User: The target is the DUF3783 domain-containing protein from Clostridium.

Target sequence: MSRPCIIICNFNDKEAKLLKTYGSMMGLKDQIRVNWTNGNTLVKDILEDNISSECEEEIRDRAIIFNDLPNMKVSMFIDNMKKMRIAPAMKAIVTETSINWTLSHLLKNLIEERKAERQGREAKHIEE

Starting minibinder: MEEEGEEALRKLSYIVYLLGEELLRRGPGNPLMRELKDMLAEVVFDIAKAMDDADEAGDEDIYYRALIEIKEKYHRKFEELLERIKQ

Predicted structure:
Amino acid sequence: MSRPCIIICNFNDKEAKLLKTYGSMMGLKDQIRVNWTNGNTLVKDILEDNISSECEEEIRDRAIIFNDLPNMKVSMFIDNMKKMRIAPAMKAIVTETSINWTLSHLLKNLIEERKAERQGREAKHIEE
Amino acid sequence: MEEEGEEALRKLSYIVYLLGEELLRRGPGNPLMRELKDMLAEVVFDIAKAMDDADEAGDEDIYYRALIEIKEKYHRKFEELLERIKQ
Repeated sequence: MSRPCIIICNFNDKEAKLLKTYGSMMGLKDQIRVNWTNGNTLVKDILEDNISSECEEEIRDRAIIFNDLPNMKVSMFIDNMKKMRIAPAMKAIVTETSINWTLSHLLKNLIEERKAERQGREAKHIEE
Repeated sequence: MEEEGEEALRKLSYIVYLLGEELLRRGPGNPLMRELKDMLAEVVFDIAKAMDDADEAGDEDIYYRALIEIKEKYHRKFEELLERIKQ
């Protein structure tokens, strides 16, 4: 079932208000706000507004998760976000694989990707 | 002030929404997409600054007045862009 939306995770109230305002202007009015306390909720359950306050880990990293949106809208949103004064956030698109993950698992996956990118840059630097 | 500021934001949001939908129908590579992106970035920056100014002053009316000014600054520009796209 199609639900063009974004899931915003671990943003404070001011940041969430700005993201809501900007999203509305871009036609991304459907935004689902979650945080680390929702970590055991499956992404597919978040997309159905079935969100629980159960978690096993406190993962406070900010993330924006895009669902069922045209690539052009995703790119446009990301490009303009860089011009806003919002703390950096990890970014993901919901896939056939990740829709079955818990929020915490998705966040951990993004953190590991970020670490791998940083370690790759450091390894290249050292090998010169 | 709140009611007028919110009305200004709604009017601006609607014209931007129409622009976005029309440009998506026309596909990537439309030169007017760059103009939309540039103007939208300016609007978003101004809105974010208005929120910060209002918080710093402890006065929400600063935000709502800024929304009216932002709408006045950009709305006609977005209308003109939409007309150009529809030609």

Every structure and binding outcome here is predicted, and none is measured.

How does L24E + A41Q + F45Q + M51Q compare with the start?

Reply: Predicted affinity falls, so the start remains the running best. Originally, binder Leu24 rests against target Met72 and Lys73, Ala41 meets target Lys83, Phe45 grazes that lysine, and Met51 lies along target Lys17 and Leu18. Making them all polar may weaken hydrophobic contact, but the candidate has no reliably modelled position on the target, and no single swap can be blamed.

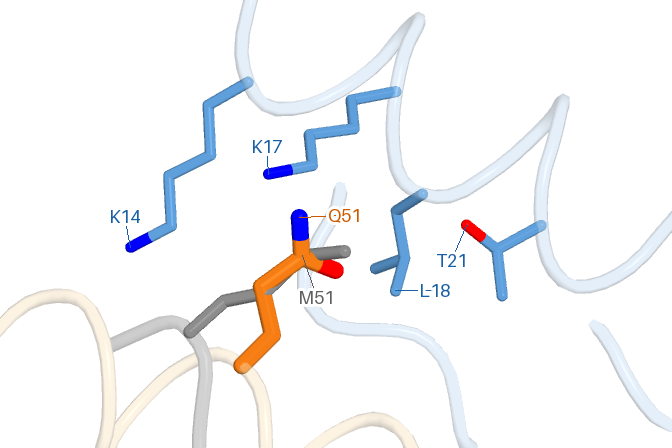
M51Q is shown near target Lys17 and Leu18, with the old side chain gray, the new one orange and target residues blue. Here and below, any dashes link polar atoms that lie close in one sampled model; the description keeps to bonds found in a majority of the models.

User: What about V16F + A48K + D55Q + Y63T?

Reply: This candidate underperforms in silico and is dropped. Beforehand, binder Val16 touches target Met25, Ala48 touches target Leu18, Asp55 forms a salt bridge with target Lys14, and Tyr63 skims target Lys17 and Thr21. Larger residues at 16 and 48 could crowd the interface, though the new complex is too uncertain to tell.

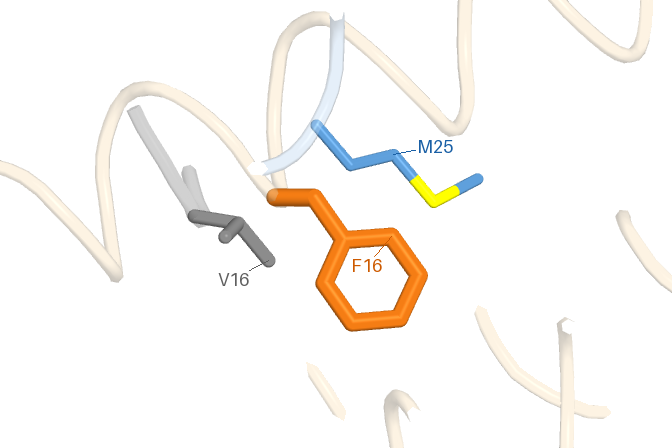
V16F is shown beside target Met25.

User: What does L36F do?

Reply: Predicted affinity rises sharply, making this the running best. In the binder's second helix, both leucine and phenylalanine contact target Met76, but the ring plausibly gives that flexible methionine a broader surface. Binder Leu24 now reaches Met76 too, while binder Lys37 shifts from it to target Asn80 and Lys83. Binder Leu40 loses target Tyr22 and Met26.

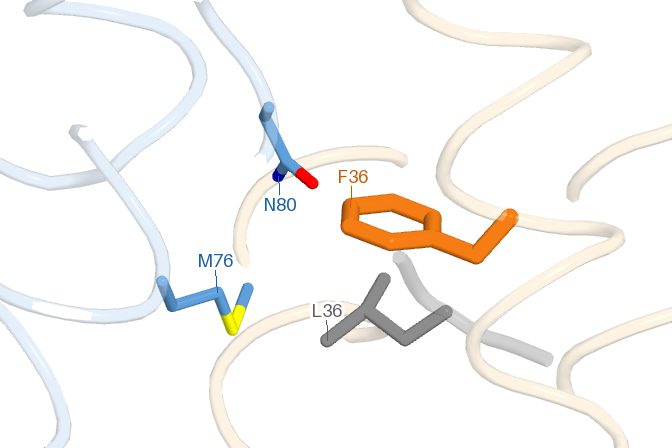
L36F is shown with target Met76 and Asn80.

User: And adding V44L?

Reply: It is predicted to be harmful, so valine stays. Binder residue 44 keeps target Met84 but trades Leu18 for Tyr22. Nearby, binder Leu40 loses target Asn80 and Met84, and Lys37 loses target Lys83, suggesting that leucine's shape disturbs how the second helix sits.

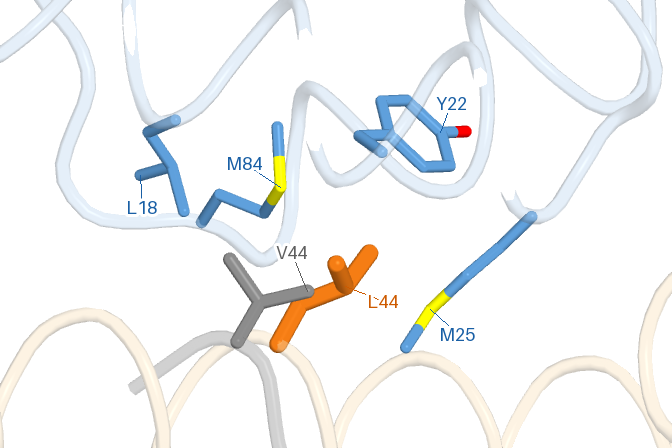
V44L appears among target Leu18, Tyr22, Met25 and Met84.

User: How does E21W fare?

Reply: Predicted affinity falls steeply, and the swap is discarded. Glu21, in the binder's first helix, forms a salt bridge with target Lys73, whereas the tryptophan candidate cannot be placed with confidence. The bulky ring may be hard to accommodate; the result does not establish that the bridge itself is needed.

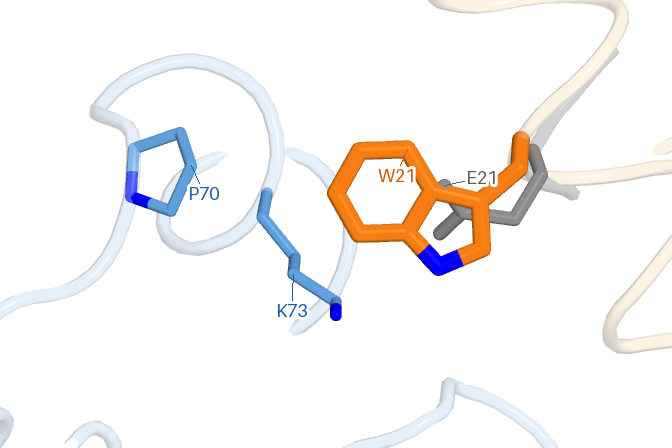
E21W is shown near target Pro70 and Lys73.

User: What happens with S13L + G27Y?

Reply: The pair underperforms badly in silico and is set aside. Binder Ser13 sits by target Met25, and Gly27, in a binder loop, just brushes target Met72. Either site might lack room, or the loop might need glycine's flexibility, but there is no dependable complex to decide from.

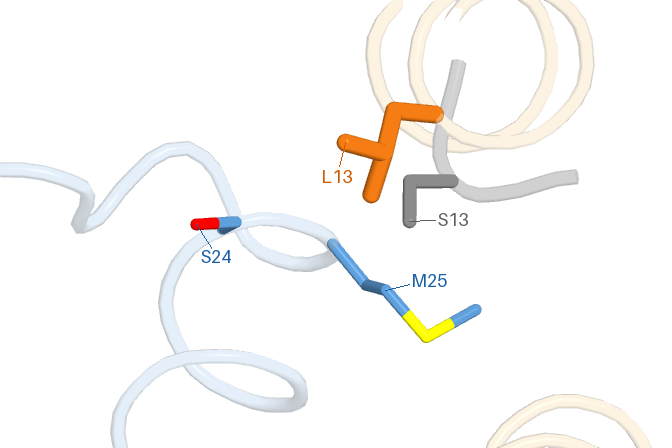
S13L is shown beside target Ser24 and Met25.

User: What about I47L?

Reply: It is predicted to be very harmful, so isoleucine stays. Both side chains touch target Thr21 from the second helix, but binder Lys37 loses target Asn80 and Lys83, and binder Asp38 loses its salt bridge to Lys83. Binder Val44 gains target Tyr22, and Asp52 gains a bridge to target Arg85. Moving the side chain's branch point may shift the helix unfavorably.

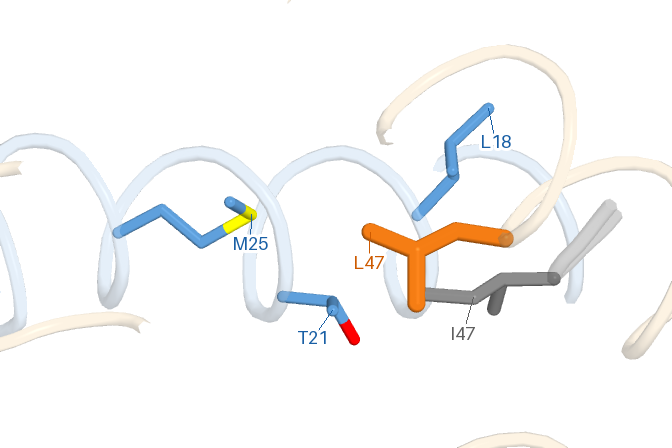
I47L is shown with target Leu18, Thr21 and Met25.

User: And P28L + F45I?

Reply: Together they are predicted to be helpful, and both join the running best. Binder Pro28 only grazes target Met72, while leucine reaches from the loop to both Met72 and Met76. Binder Ile45 keeps phenylalanine's contact with target Arg85 and adds Met84. Better coverage of the methionines probably outweighs binder Lys37 losing target Lys83, though neither swap can be credited alone.

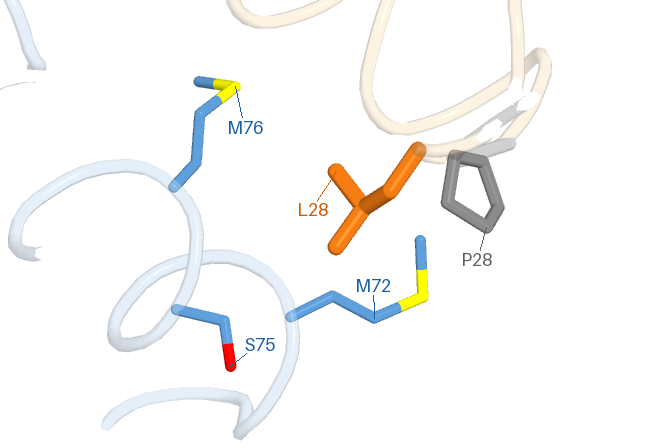
P28L appears beside target Met72, Ser75 and Met76.

User: How does L9F + S13T + L24Q + L28V do?

Reply: Predicted affinity falls a long way, and none is kept. Binder Gln24 retains target Met72 but loses Lys73 and Met76, and the shorter Val28 makes no lasting contact. In the first helix, binder Phe9 and Thr13 both gain contact with target Met25. Uncovering the target's Met72 and Met76 patch is a plausible cause, though the swaps are not separated.

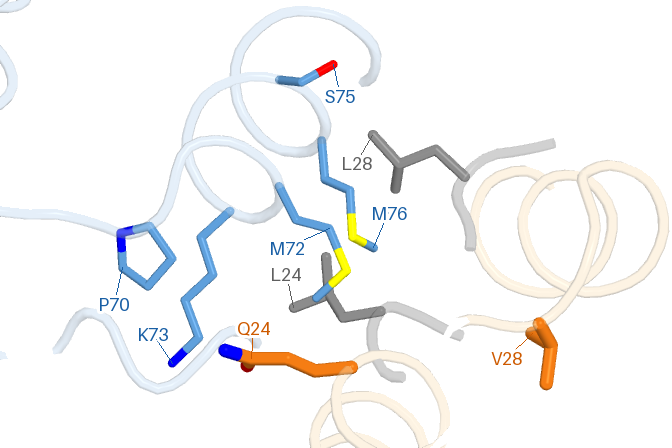
L24Q and L28V are shown with target Met72, Lys73 and Met76.

User: What does I47S do?

Reply: It underperforms heavily in silico and is dropped. Binder Ile47 lightly touches target Leu18, Thr21 and Met25, while serine skims only Thr21. Farther away, binder Leu24 and Leu28 lose target Met76, and Lys37 loses its salt bridge to target Asp79. Since leucine also fares poorly here, isoleucine's particular shape may help seat the whole binder.

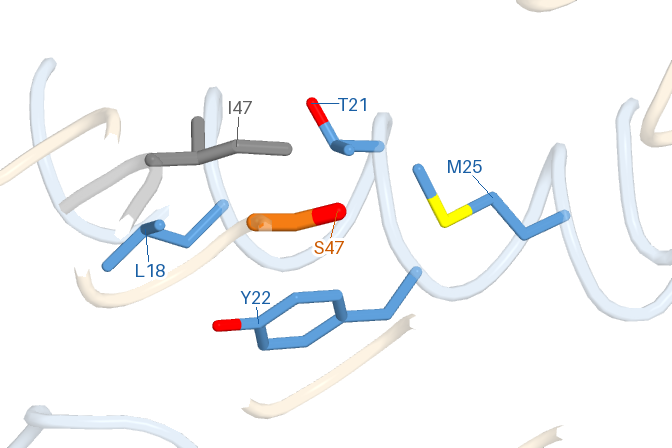
I47S is shown near target Leu18, Thr21, Tyr22 and Met25.

User: What about L19T + N30H + K37S + V44M?

Reply: This candidate outperforms in silico and becomes the running best. Binder Met44 keeps valine's contacts with target Leu18, Tyr22 and Met84 and adds Thr21; its flexible, unbranched chain may fit where leucine does not. Binder Ser37 gives up the bridge to target Asp79, but hydrogen-bonds to Asn80 and touches Lys83. Elsewhere, binder Leu23 gains target Met76 and Phe36 gains target Met26. Binder residues 19 and 30 have no consistent target contact before or after, so 37 and 44 are the likelier contributors, although neither is isolated.

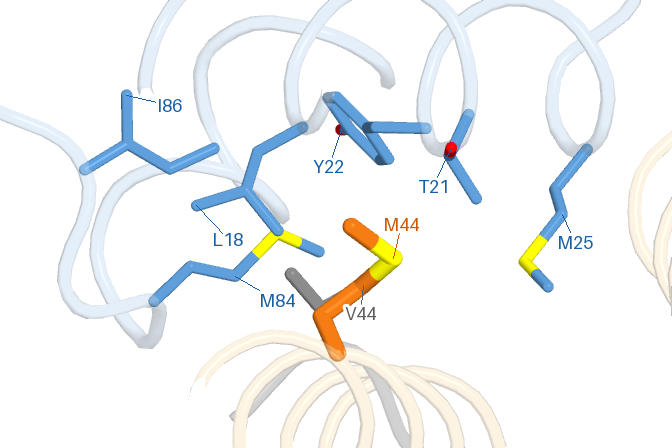
V44M appears among target Leu18, Thr21, Tyr22 and Met84.

User: And I85V?

Reply: It is predicted to be harmless but brings no gain, so the running best is unchanged. Neither side chain engages the target from this spot in the binder's third helix, which probably explains the indifference.

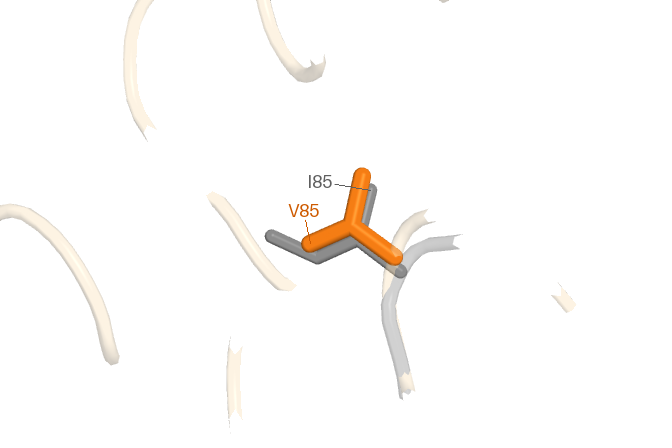
I85V is shown with no target residue close enough to draw.

User: How does Y17M + E21D + L24Y + A41R fare?

Reply: Predicted affinity falls, and the candidate is discarded. All four binder positions keep their target partners: 17 its backbone hydrogen bond to Met25 and contact with Gly27, 21 its bridge to Lys73, 24 its contacts with Met72, Lys73 and Met76, and 41 its contact with Lys83. However, binder Phe36 loses target Met26 and Met76, and binder Leu23 also loses Met76, so the cost may be indirect.

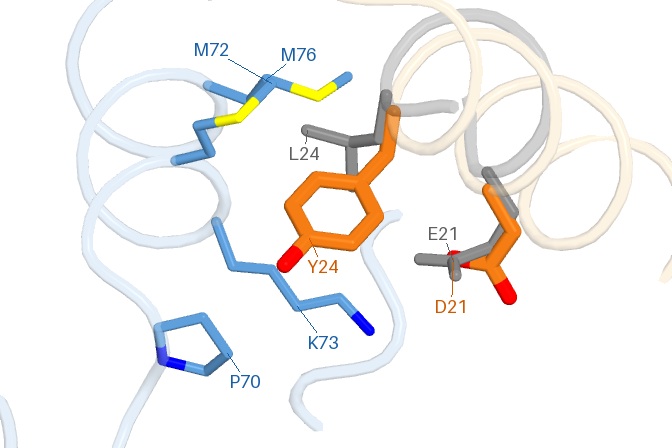
L24Y and E21D are shown with target Met72, Lys73 and Met76.

User: What happens with L9K + D38G + V43I + D52N?

Reply: Predicted affinity holds about level, and the swaps are not carried forward. Binder Lys9 still touches target Thr21, and Ile43 still touches target Met25. Binder Gly38 loses the bridge to target Lys83, while Asn52 replaces the bridge to target Lys14 with a hydrogen bond. Those bridges may matter little, or binder Leu40's added contacts with target Met25 and Met26 may compensate.

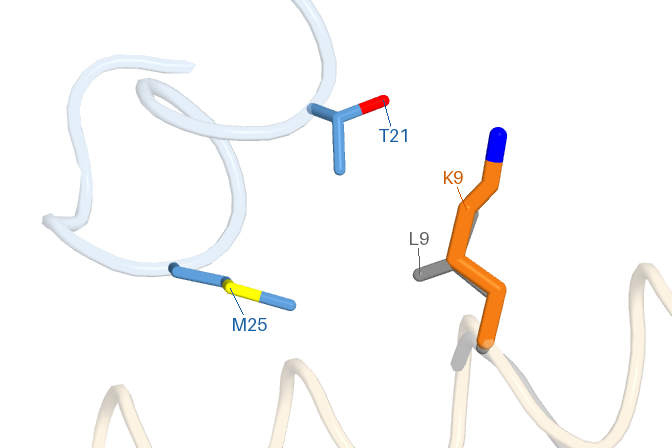
L9K is shown beside target Thr21 and Met25.

User: And L12Y + L24W + D38E + D52Q?

Reply: The combination is predicted to be strongly harmful and is dropped. Binder Tyr12 keeps target Met25, but Trp24 loses target Met72, and Glu38 and Gln52 lose the bridges to target Lys83 and Lys14. Binder Tyr17's backbone hydrogen bond to target Met25 also disappears. Because the previous candidate tolerates losing both bridges, the larger rings are the likelier cause, perhaps by displacing the first helix.

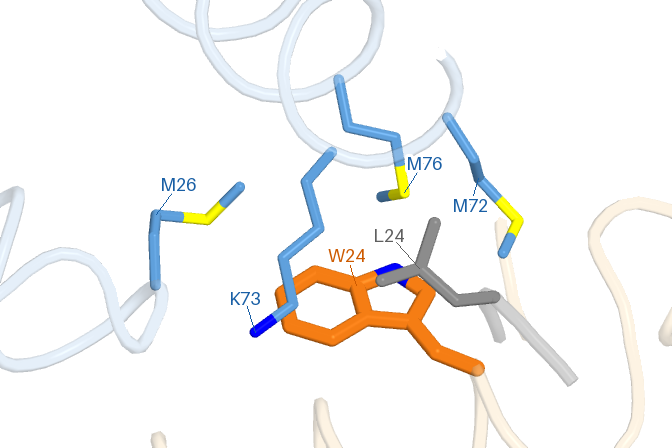
L24W appears with target Met26, Met72, Lys73 and Met76.

User: What does E21Y do?

Reply: It roughly ties the running best in silico, so glutamate stays. Tyrosine gives up the bridge to target Lys73 without finding another partner, and binder Leu23 loses target Met76. The bridge therefore seems dispensable, and tryptophan's penalty more likely reflects its size or shape.

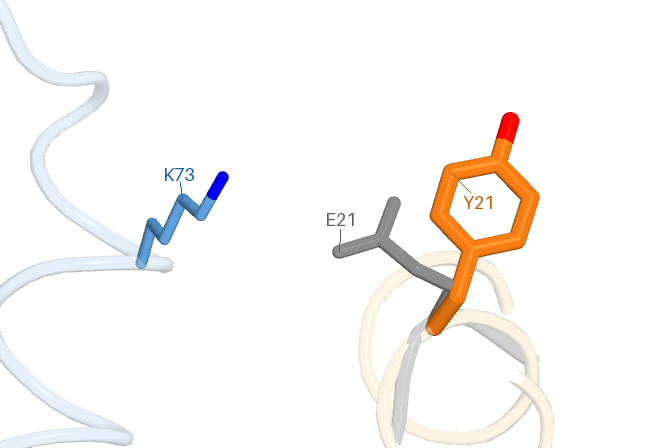
E21Y is shown near target Lys73.

User: What about L40K + I85V?

Reply: Predicted affinity falls sharply, and neither is kept. Binder Leu40 contacts target Tyr22 and Met84, while lysine keeps only Tyr22. Binder Leu12, Leu23 and Phe36 lose target Met25, Met76 and Met26, respectively. Since I85V alone is neutral, L40K is the probable cause, plausibly because it buries a charge among hydrophobic side chains.

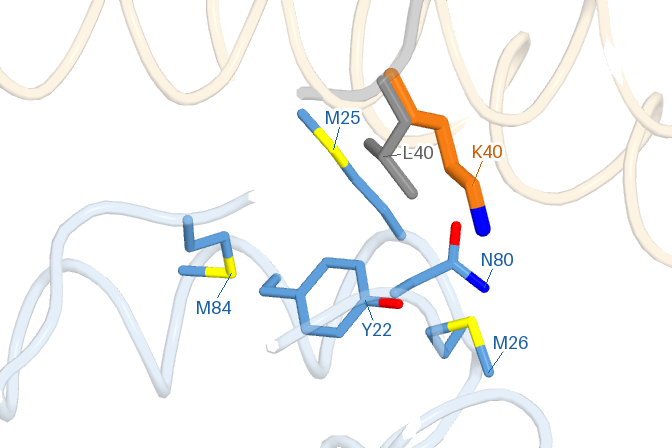
L40K appears among target Tyr22, Met25, Met26 and Met84.

User: Which design is best overall?

Reply: The one carrying L19T + P28L + N30H + L36F + K37S + V44M + F45I. It far outperforms the start in silico, and its interface is confidently predicted.

Final sequence: MEEEGEEALRKLSYIVYLTGEELLRRGLGHPLMREFSDMLAEVMIDIAKAMDDADEAGDEDIYYRALIEIKEKYHRKFEELLERIKQ

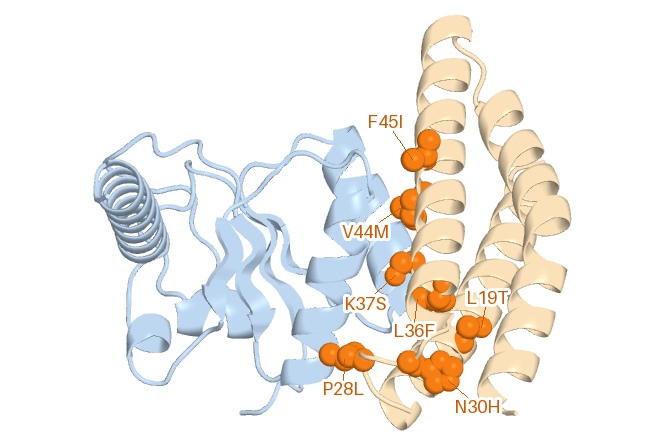
The whole final complex is shown with the target pale blue, the binder pale orange and side chains that differ from the start as orange spheres.

User: What does this target want from a binder?

Reply: The predictions favor well-fitted hydrophobic side chains over the target's methionines. Binder Phe36, the clearest single gain, joins Leu23, Leu24, Leu28 and Met33 around target Met76, with Leu24 and Leu28 also covering Met72. Binder Leu40 and a flexible Met44 cover target Tyr22 and Met84, while binder Leu12, Ser13, Val16 and Val43 surround target Met25. Position 47 favors isoleucine despite its light contact.

Polar contacts appear more negotiable. The best design has hydrogen bonds from binder Ser37 to target Asn80 and from Tyr17's backbone to target Met25, but the salt bridges at binder 21, 38 and 52 are absent in candidates with similar predicted affinity.

The predictions disfavor tryptophan at 21, leucine at 44, leucine or serine at 47 and, very probably, lysine at 40. Less certainly, since those swaps come in groups, they also argue against polar residues or large rings at 24.